The target was a DUF4496 domain-containing protein from Aristophania vespae.

Target sequence: MTRAELIARLINDLPSLPPRQVEAAFQKIMDIIAQNLADGNRVELRGFGSFGLRGHSAHEGRNPKTGAKVTVEQKKVPYFRAGKKLKKVVDQLHKDT

Starting nanobody, numbered sequentially along the chain: QVQLQESGGGLVQAGGSLRLSCAGSGRSLSDHYVAWFRQAPGKEREFVSSISYDGEILVYRDSVKGRFTIARDNAANAVYLQMNSLKPEDTAVYYCAAEDPDGNWKYWGQGTQVTVSS

Structure prediction before any mutation:
Amino acid sequence: MTRAELIARLINDLPSLPPRQVEAAFQKIMDIIAQNLADGNRVELRGFGSFGLRGHSAHEGRNPKTGAKVTVEQKKVPYFRAGKKLKKVVDQLHKDT
Amino acid sequence: QVQLQESGGGLVQAGGSLRLSCAGSGRSLSDHYVAWFRQAPGKEREFVSSISYDGEILVYRDSVKGRFTIARDNAANAVYLQMNSLKPEDTAVYYCAAEDPDGNWKYWGQGTQVTVSS
């Protein structure tokens, strides 16, 4: 499912809302999440999950060409962690076969 | 203000195809969501399909998915509805509409008749 397909589904499911407002709201949500992660903040969506940064600890290494000490900067990447309720929804769907 | 003119309607046998055109004038359609609606005799007007400004977001009512394709051509200032595998229940007057900045379907064409015979 692409961004465009997800927005098209929202427009279809929310027929009382103007399509351009649905698209704008979706984009605003994504921008707010992205900005908060860039600022080092978490985004918690109770009942669904959370977005945060995950990184490796900073450590000391050596330049392989010179032998000089360097600090290897902590690398942070965005990640999503599913909440308990979302995990239950997915587990329940698999059990109803 | 934008003015809309539909064309391409007509009589076609079931299983046939038609291509509707919605030509804009006065202003460019490139800043507008454009939609097709249809109205059969004695029924309320219903949404058929819409296309976003950049053509990325395409919406279809369930009964036309896989049969109808909406597209836009900014150079021609036009939006199209390709209708394949037509059924008698597709018989209606088809209207194109353009959204204003507030999200209302403000600009409407006069409609084009599509009649699908069995």

All structures and binding effects described here were predicted by computation, and none was measured.

The first variant carried Ile57Leu in the binder's CDR2, and it ranked worse than the starting design, which served as the baseline. Ile57 had rested against target residues Ala4, Ile7, Ala8 and Glu23, whereas the leucine variant could not be placed reliably. The two side chains are equal in size but branch differently, so this largely nonpolar patch probably selected for shape.

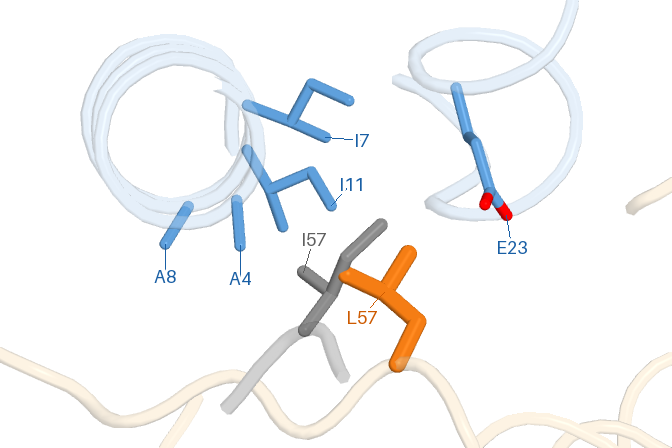
Binder edit Ile57Leu, with the old side chain in gray, the new one in orange, and target Ala4, Ile7, Ala8, Ile11 and Glu23 in blue. The close-ups each come from a single predicted structure, whose polar contacts are dashed; the text follows the consensus of the predictions, so the two can differ.

Tyr33Asn, in CDR1, was predicted to be harmful. The tyrosine had lain against the target's Pro19 and Arg20 and hydrogen-bonded to its Glu23. With asparagine, the binding mode became uncertain. A short amide can form hydrogen bonds, but it presumably lacked the ring's broad packing surface.

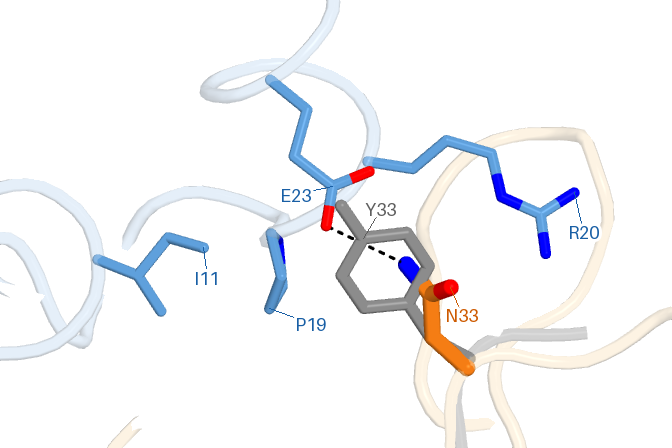
Tyr33Asn beside target Ile11, Pro19, Arg20 and Glu23.

With Tyr33Asp at the same position, predicted affinity also fell, and no dependable complex emerged. Aspartate might in principle pair with the target's Arg20, but it removed the ring and could have brought negative charge near target Glu23. Both small polar replacements suggested a need for aromatic bulk.

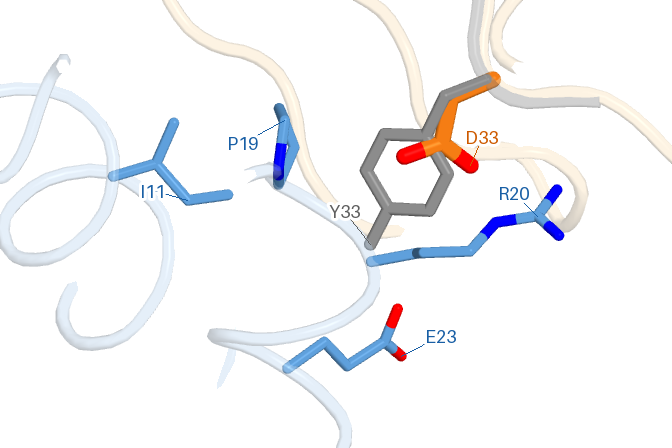
Tyr33Asp laid onto the baseline pose, with target Ile11, Pro19, Arg20 and Glu23.

Ile57Phe made a poorer predicted binder. Isoleucine's contacts around target Ala4, Ile7 and Ala8 gave way to an unresolved arrangement. Phenylalanine is hydrophobic too, but its rigid ring may have fitted badly against this helical surface.

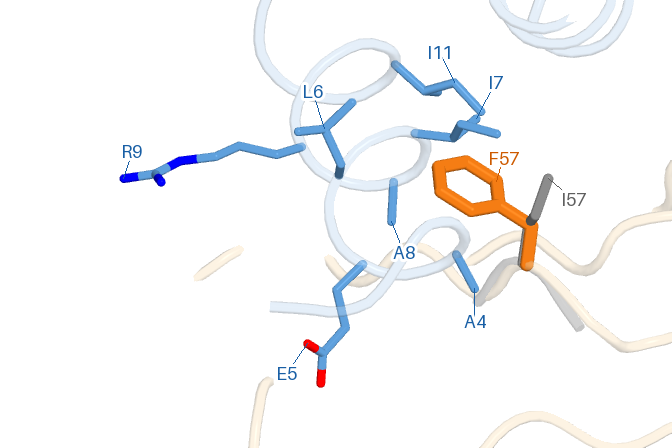
Ile57Phe superimposed on the baseline pose, near target Ala4, Ile7, Ala8 and Ile11.

The CDR1 edit Asp31Tyr was expected to reduce affinity. Asp31 had made a backbone hydrogen bond to the target's Arg20, and the variant had no well-defined placement. A backbone bond does not require a particular side chain, so that contact alone did not explain the loss.

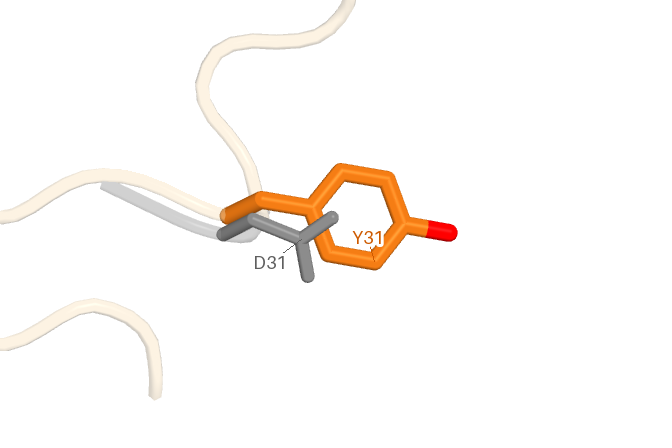
Close-up of Asp31Tyr, with no target residue near enough to draw.

Gly103His, in CDR3, left predicted affinity about the same and was not kept. Glycine and histidine both only grazed target Pro18. The backbone hydrogen bond to target Gln21 passed from binder Asp102 to Pro101, and binder Asn104 gained a bond to the backbone of target Pro15. The loop apparently accommodated the edit without net benefit.

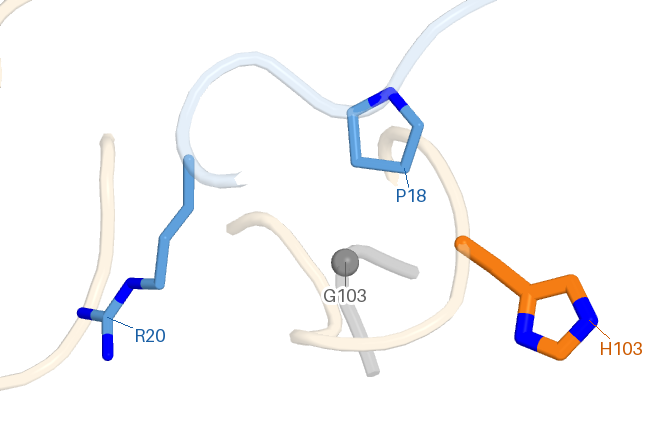
Gly103His alongside target Pro18 and Arg20.

Tyr33Trp was predicted to be helpful, and the variant became the baseline. Tryptophan gave up tyrosine's hydrogen bond to target Glu23 but packed against that residue, kept Pro19 and Arg20, and reached Ile11. Together with the asparagine and aspartate results, this suggested that a broad ring covering nonpolar surface mattered more than the hydrogen bond.

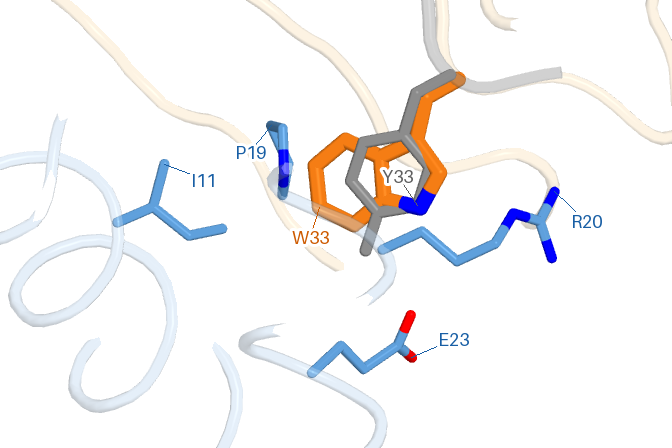
Tyr33Trp among target Ile11, Pro19, Arg20 and Glu23.

On this Trp33 baseline, Leu58Lys in CDR2 ranked far worse. Leucine had only brushed the target's Ala8, yet the lysine variant had no trustworthy docking position. So slight a contact did not account for the drop, although an added positive charge may have been unwelcome near a target rich in arginine and lysine.

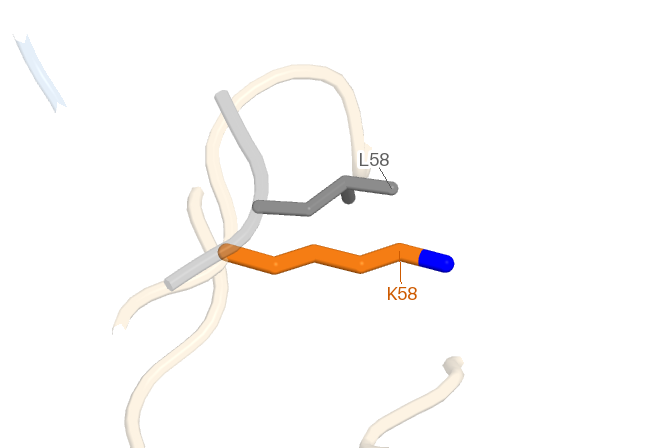
Close-up of Leu58Lys, with no target residue within drawing range.

Predicted affinity fell with Glu56Gln, also in CDR2. The glutamate had been in marginal contact with target Ala4, and with glutamine the complex was poorly defined. The edit removed a negative charge while preserving size, which hinted at electrostatics, but no direct contact explained the result.

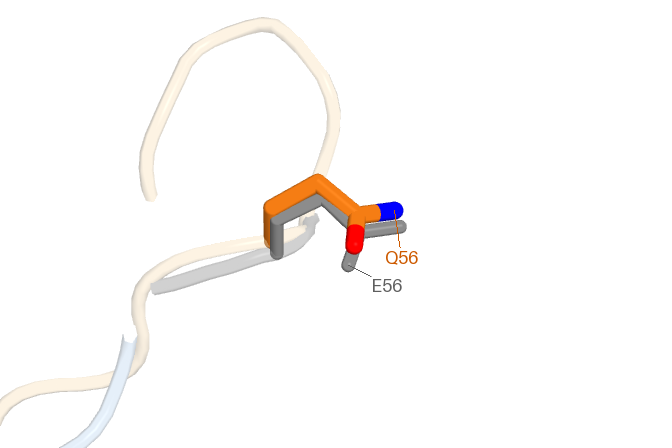
Glu56Gln in close-up, without any nearby target residue to show.

Glu99Trp, in CDR3, gave a far poorer predicted binder. Glu99 had both leaned on the target's Arg20 and formed a salt bridge with it. The tryptophan variant could not be positioned with confidence, plausibly because a bulky neutral ring left the arginine without its charge partner.

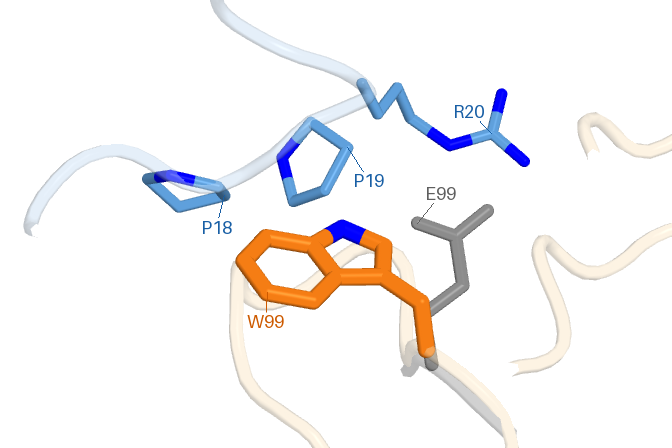
Glu99Trp overlaid on the baseline pose, with target Pro18, Pro19 and Arg20.

Asn104Ser, further along CDR3, was expected to reduce affinity. Asparagine had lightly touched target Pro18, while serine made no consistent contact. The backbone hydrogen bond between binder framework residue Tyr60 and target Asn12 also disappeared, so the shorter side chain may have shifted how the whole nanobody sat.

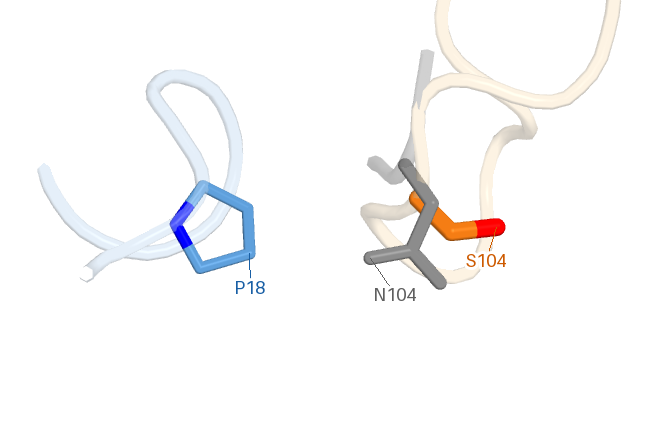
Asn104Ser next to target Pro18.

The CDR2 edit Tyr53Glu ranked worse. In the baseline, the tyrosine had packed against target Arg20 and Glu23. Glutamate formed a salt bridge with Arg20, and binder Asp62 gained a hydrogen bond to target Asn12, but the new carboxylate also lay close to Glu23. Repulsion between those like charges, perhaps with the lost ring, seemed to outweigh the gains. A new salt bridge has to be judged along with its neighbors.

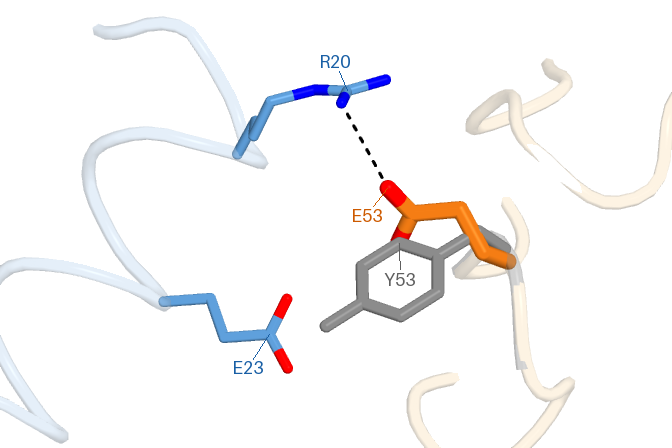
Tyr53Glu with target Arg20 and Glu23.

Asp102Leu, in CDR3, was expected to enhance affinity and joined Trp33 in the baseline. Both residues made the same backbone hydrogen bond to target Gln21, and leucine added no new contact. The interface therefore did not explain the gain, which might have come from a change in the loop's preferred shape.

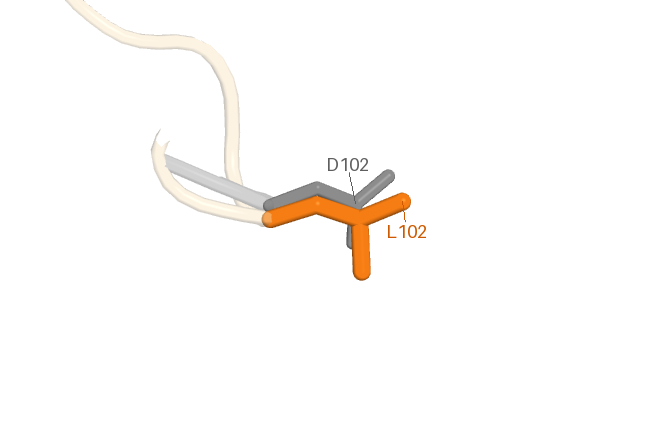
Close-up of Asp102Leu, with no target residue close enough to appear.

Predicted affinity fell steeply with Val59Tyr in CDR2. Valine had nestled against the target's Ala8 and Ile11, whereas the tyrosine variant found no convincing placement. As at binder position 57, a large ring probably could not replace a compact, branched side chain against this helix.

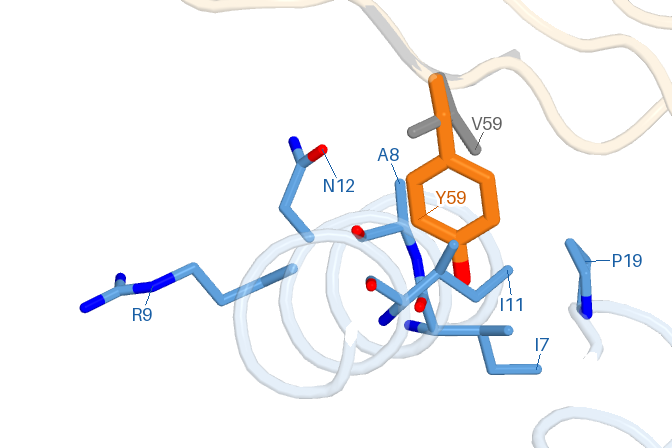
Val59Tyr placed on the baseline pose, near target Ile7, Ala8, Ile11 and Asn12.

Glu99Arg was predicted to be very harmful. It replaced the salt-bridge partner of target Arg20 with another positive charge, and the binding mode was left unclear. Tryptophan and arginine were both larger than glutamate and neither was acidic, so crowding and the lost charge pairing could each have contributed.

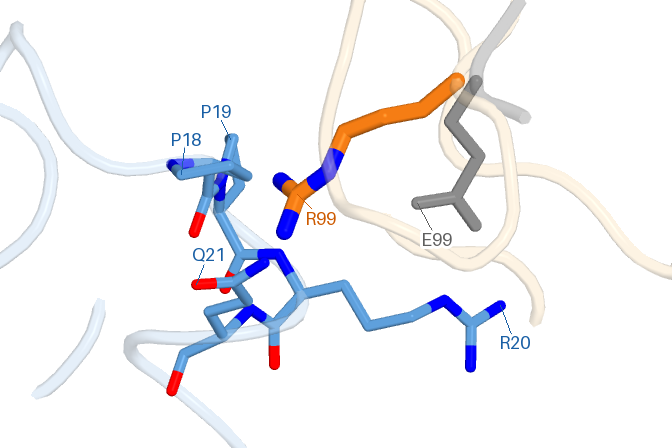
Glu99Arg mapped onto the baseline pose, with target Pro18, Pro19, Arg20 and Gln21.

Val34Ile, in CDR1, was predicted to be harmless but no improvement, so the baseline kept valine. Neither side chain made lasting contact with the target, consistent with a conservative edit away from the binding surface.

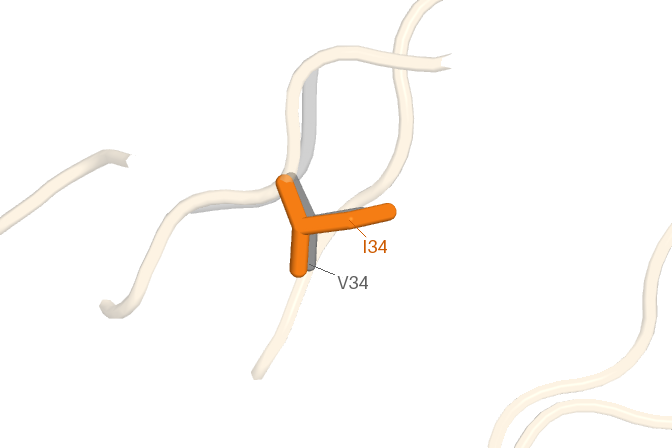
Val34Ile in close-up, with no target residue near enough to include.

Ile57Ala ranked far worse. Alanine removed most of the side chain that had covered target Ala4, Ile7, Ala8 and Glu23, and the complex could no longer be modelled reliably. Since leucine and phenylalanine had also ranked worse, this site appeared to need both the volume and the branching of isoleucine.

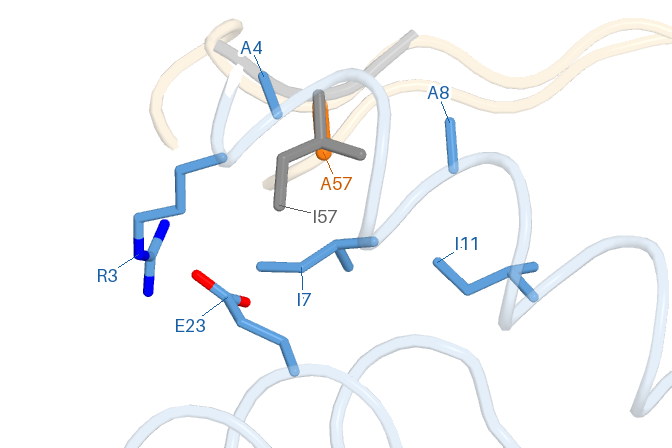
Ile57Ala laid over the baseline pose, with target Ala4, Ile7, Ala8, Ile11 and Glu23.

With Glu99Asp, predicted affinity rose, and the edit was carried forward. Aspartate retained the salt bridge to target Arg20 without glutamate's packing against it. Binder Tyr53 also lost its packing on Arg20 and Glu23 and its hydrogen bond to Glu23, so the gain did not come from added contacts. One inference, consistent with the tryptophan and arginine variants, was that this site needed an acid and that the shorter, less flexible one held the charge more favorably.

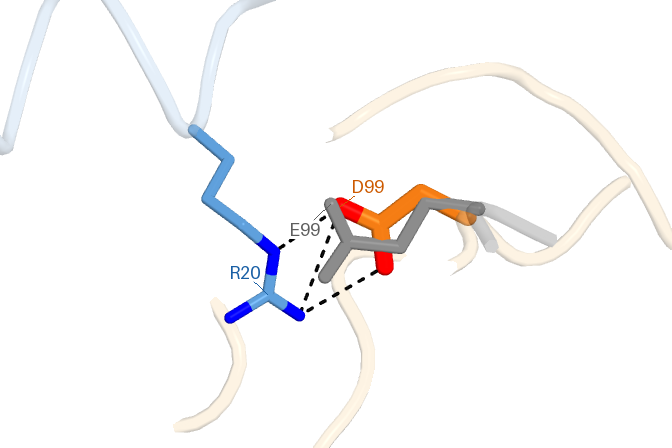
Glu99Asp beside target Arg20.

The best design overall combined Tyr33Trp, Asp102Leu and Glu99Asp. It was a far better predicted binder than the starting nanobody, although its modelled interface was only moderately confident.

Final sequence: QVQLQESGGGLVQAGGSLRLSCAGSGRSLSDHWVAWFRQAPGKEREFVSSISYDGEILVYRDSVKGRFTIARDNAANAVYLQMNSLKPEDTAVYYCAADDPLGNWKYWGQGTQVTVSS

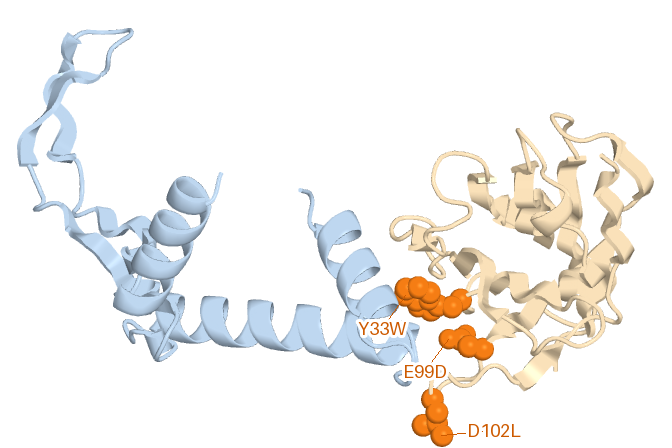
The whole final complex, with the target in pale blue, the binder in pale orange and the side chains that differ from the start as orange spheres.

For this target, the predictions favored a closely fitted hydrophobic surface beside a well-placed negative charge. Binder position 33 did best with a large aromatic, tryptophan, spanning target Ile11, Pro19, Arg20 and Glu23. Binder Ile57 and Val59 supplied compact, branched side chains for the helix bearing target Ala4, Ile7, Ala8 and Ile11. Position 99 called for an acid, preferably aspartate, to pair with target Arg20. Around this core, binder Trp105 lay against target Pro19, while binder Asp31, Tyr60 and Leu102 made backbone hydrogen bonds to target Arg20, Asn12 and Gln21, respectively. Leucine was preferred to aspartate at 102 for reasons the contacts did not reveal.

The predictions disfavored small polar residues at binder position 33, any tested departure from isoleucine at 57, a bulky ring at 59, a large neutral or positive residue at 99, and an acid at 53 close to target Glu23. They also favored keeping binder Asp31, Glu56, Leu58 and Asn104, whose replacements ranked worse even though their side chains had little visible role at the interface.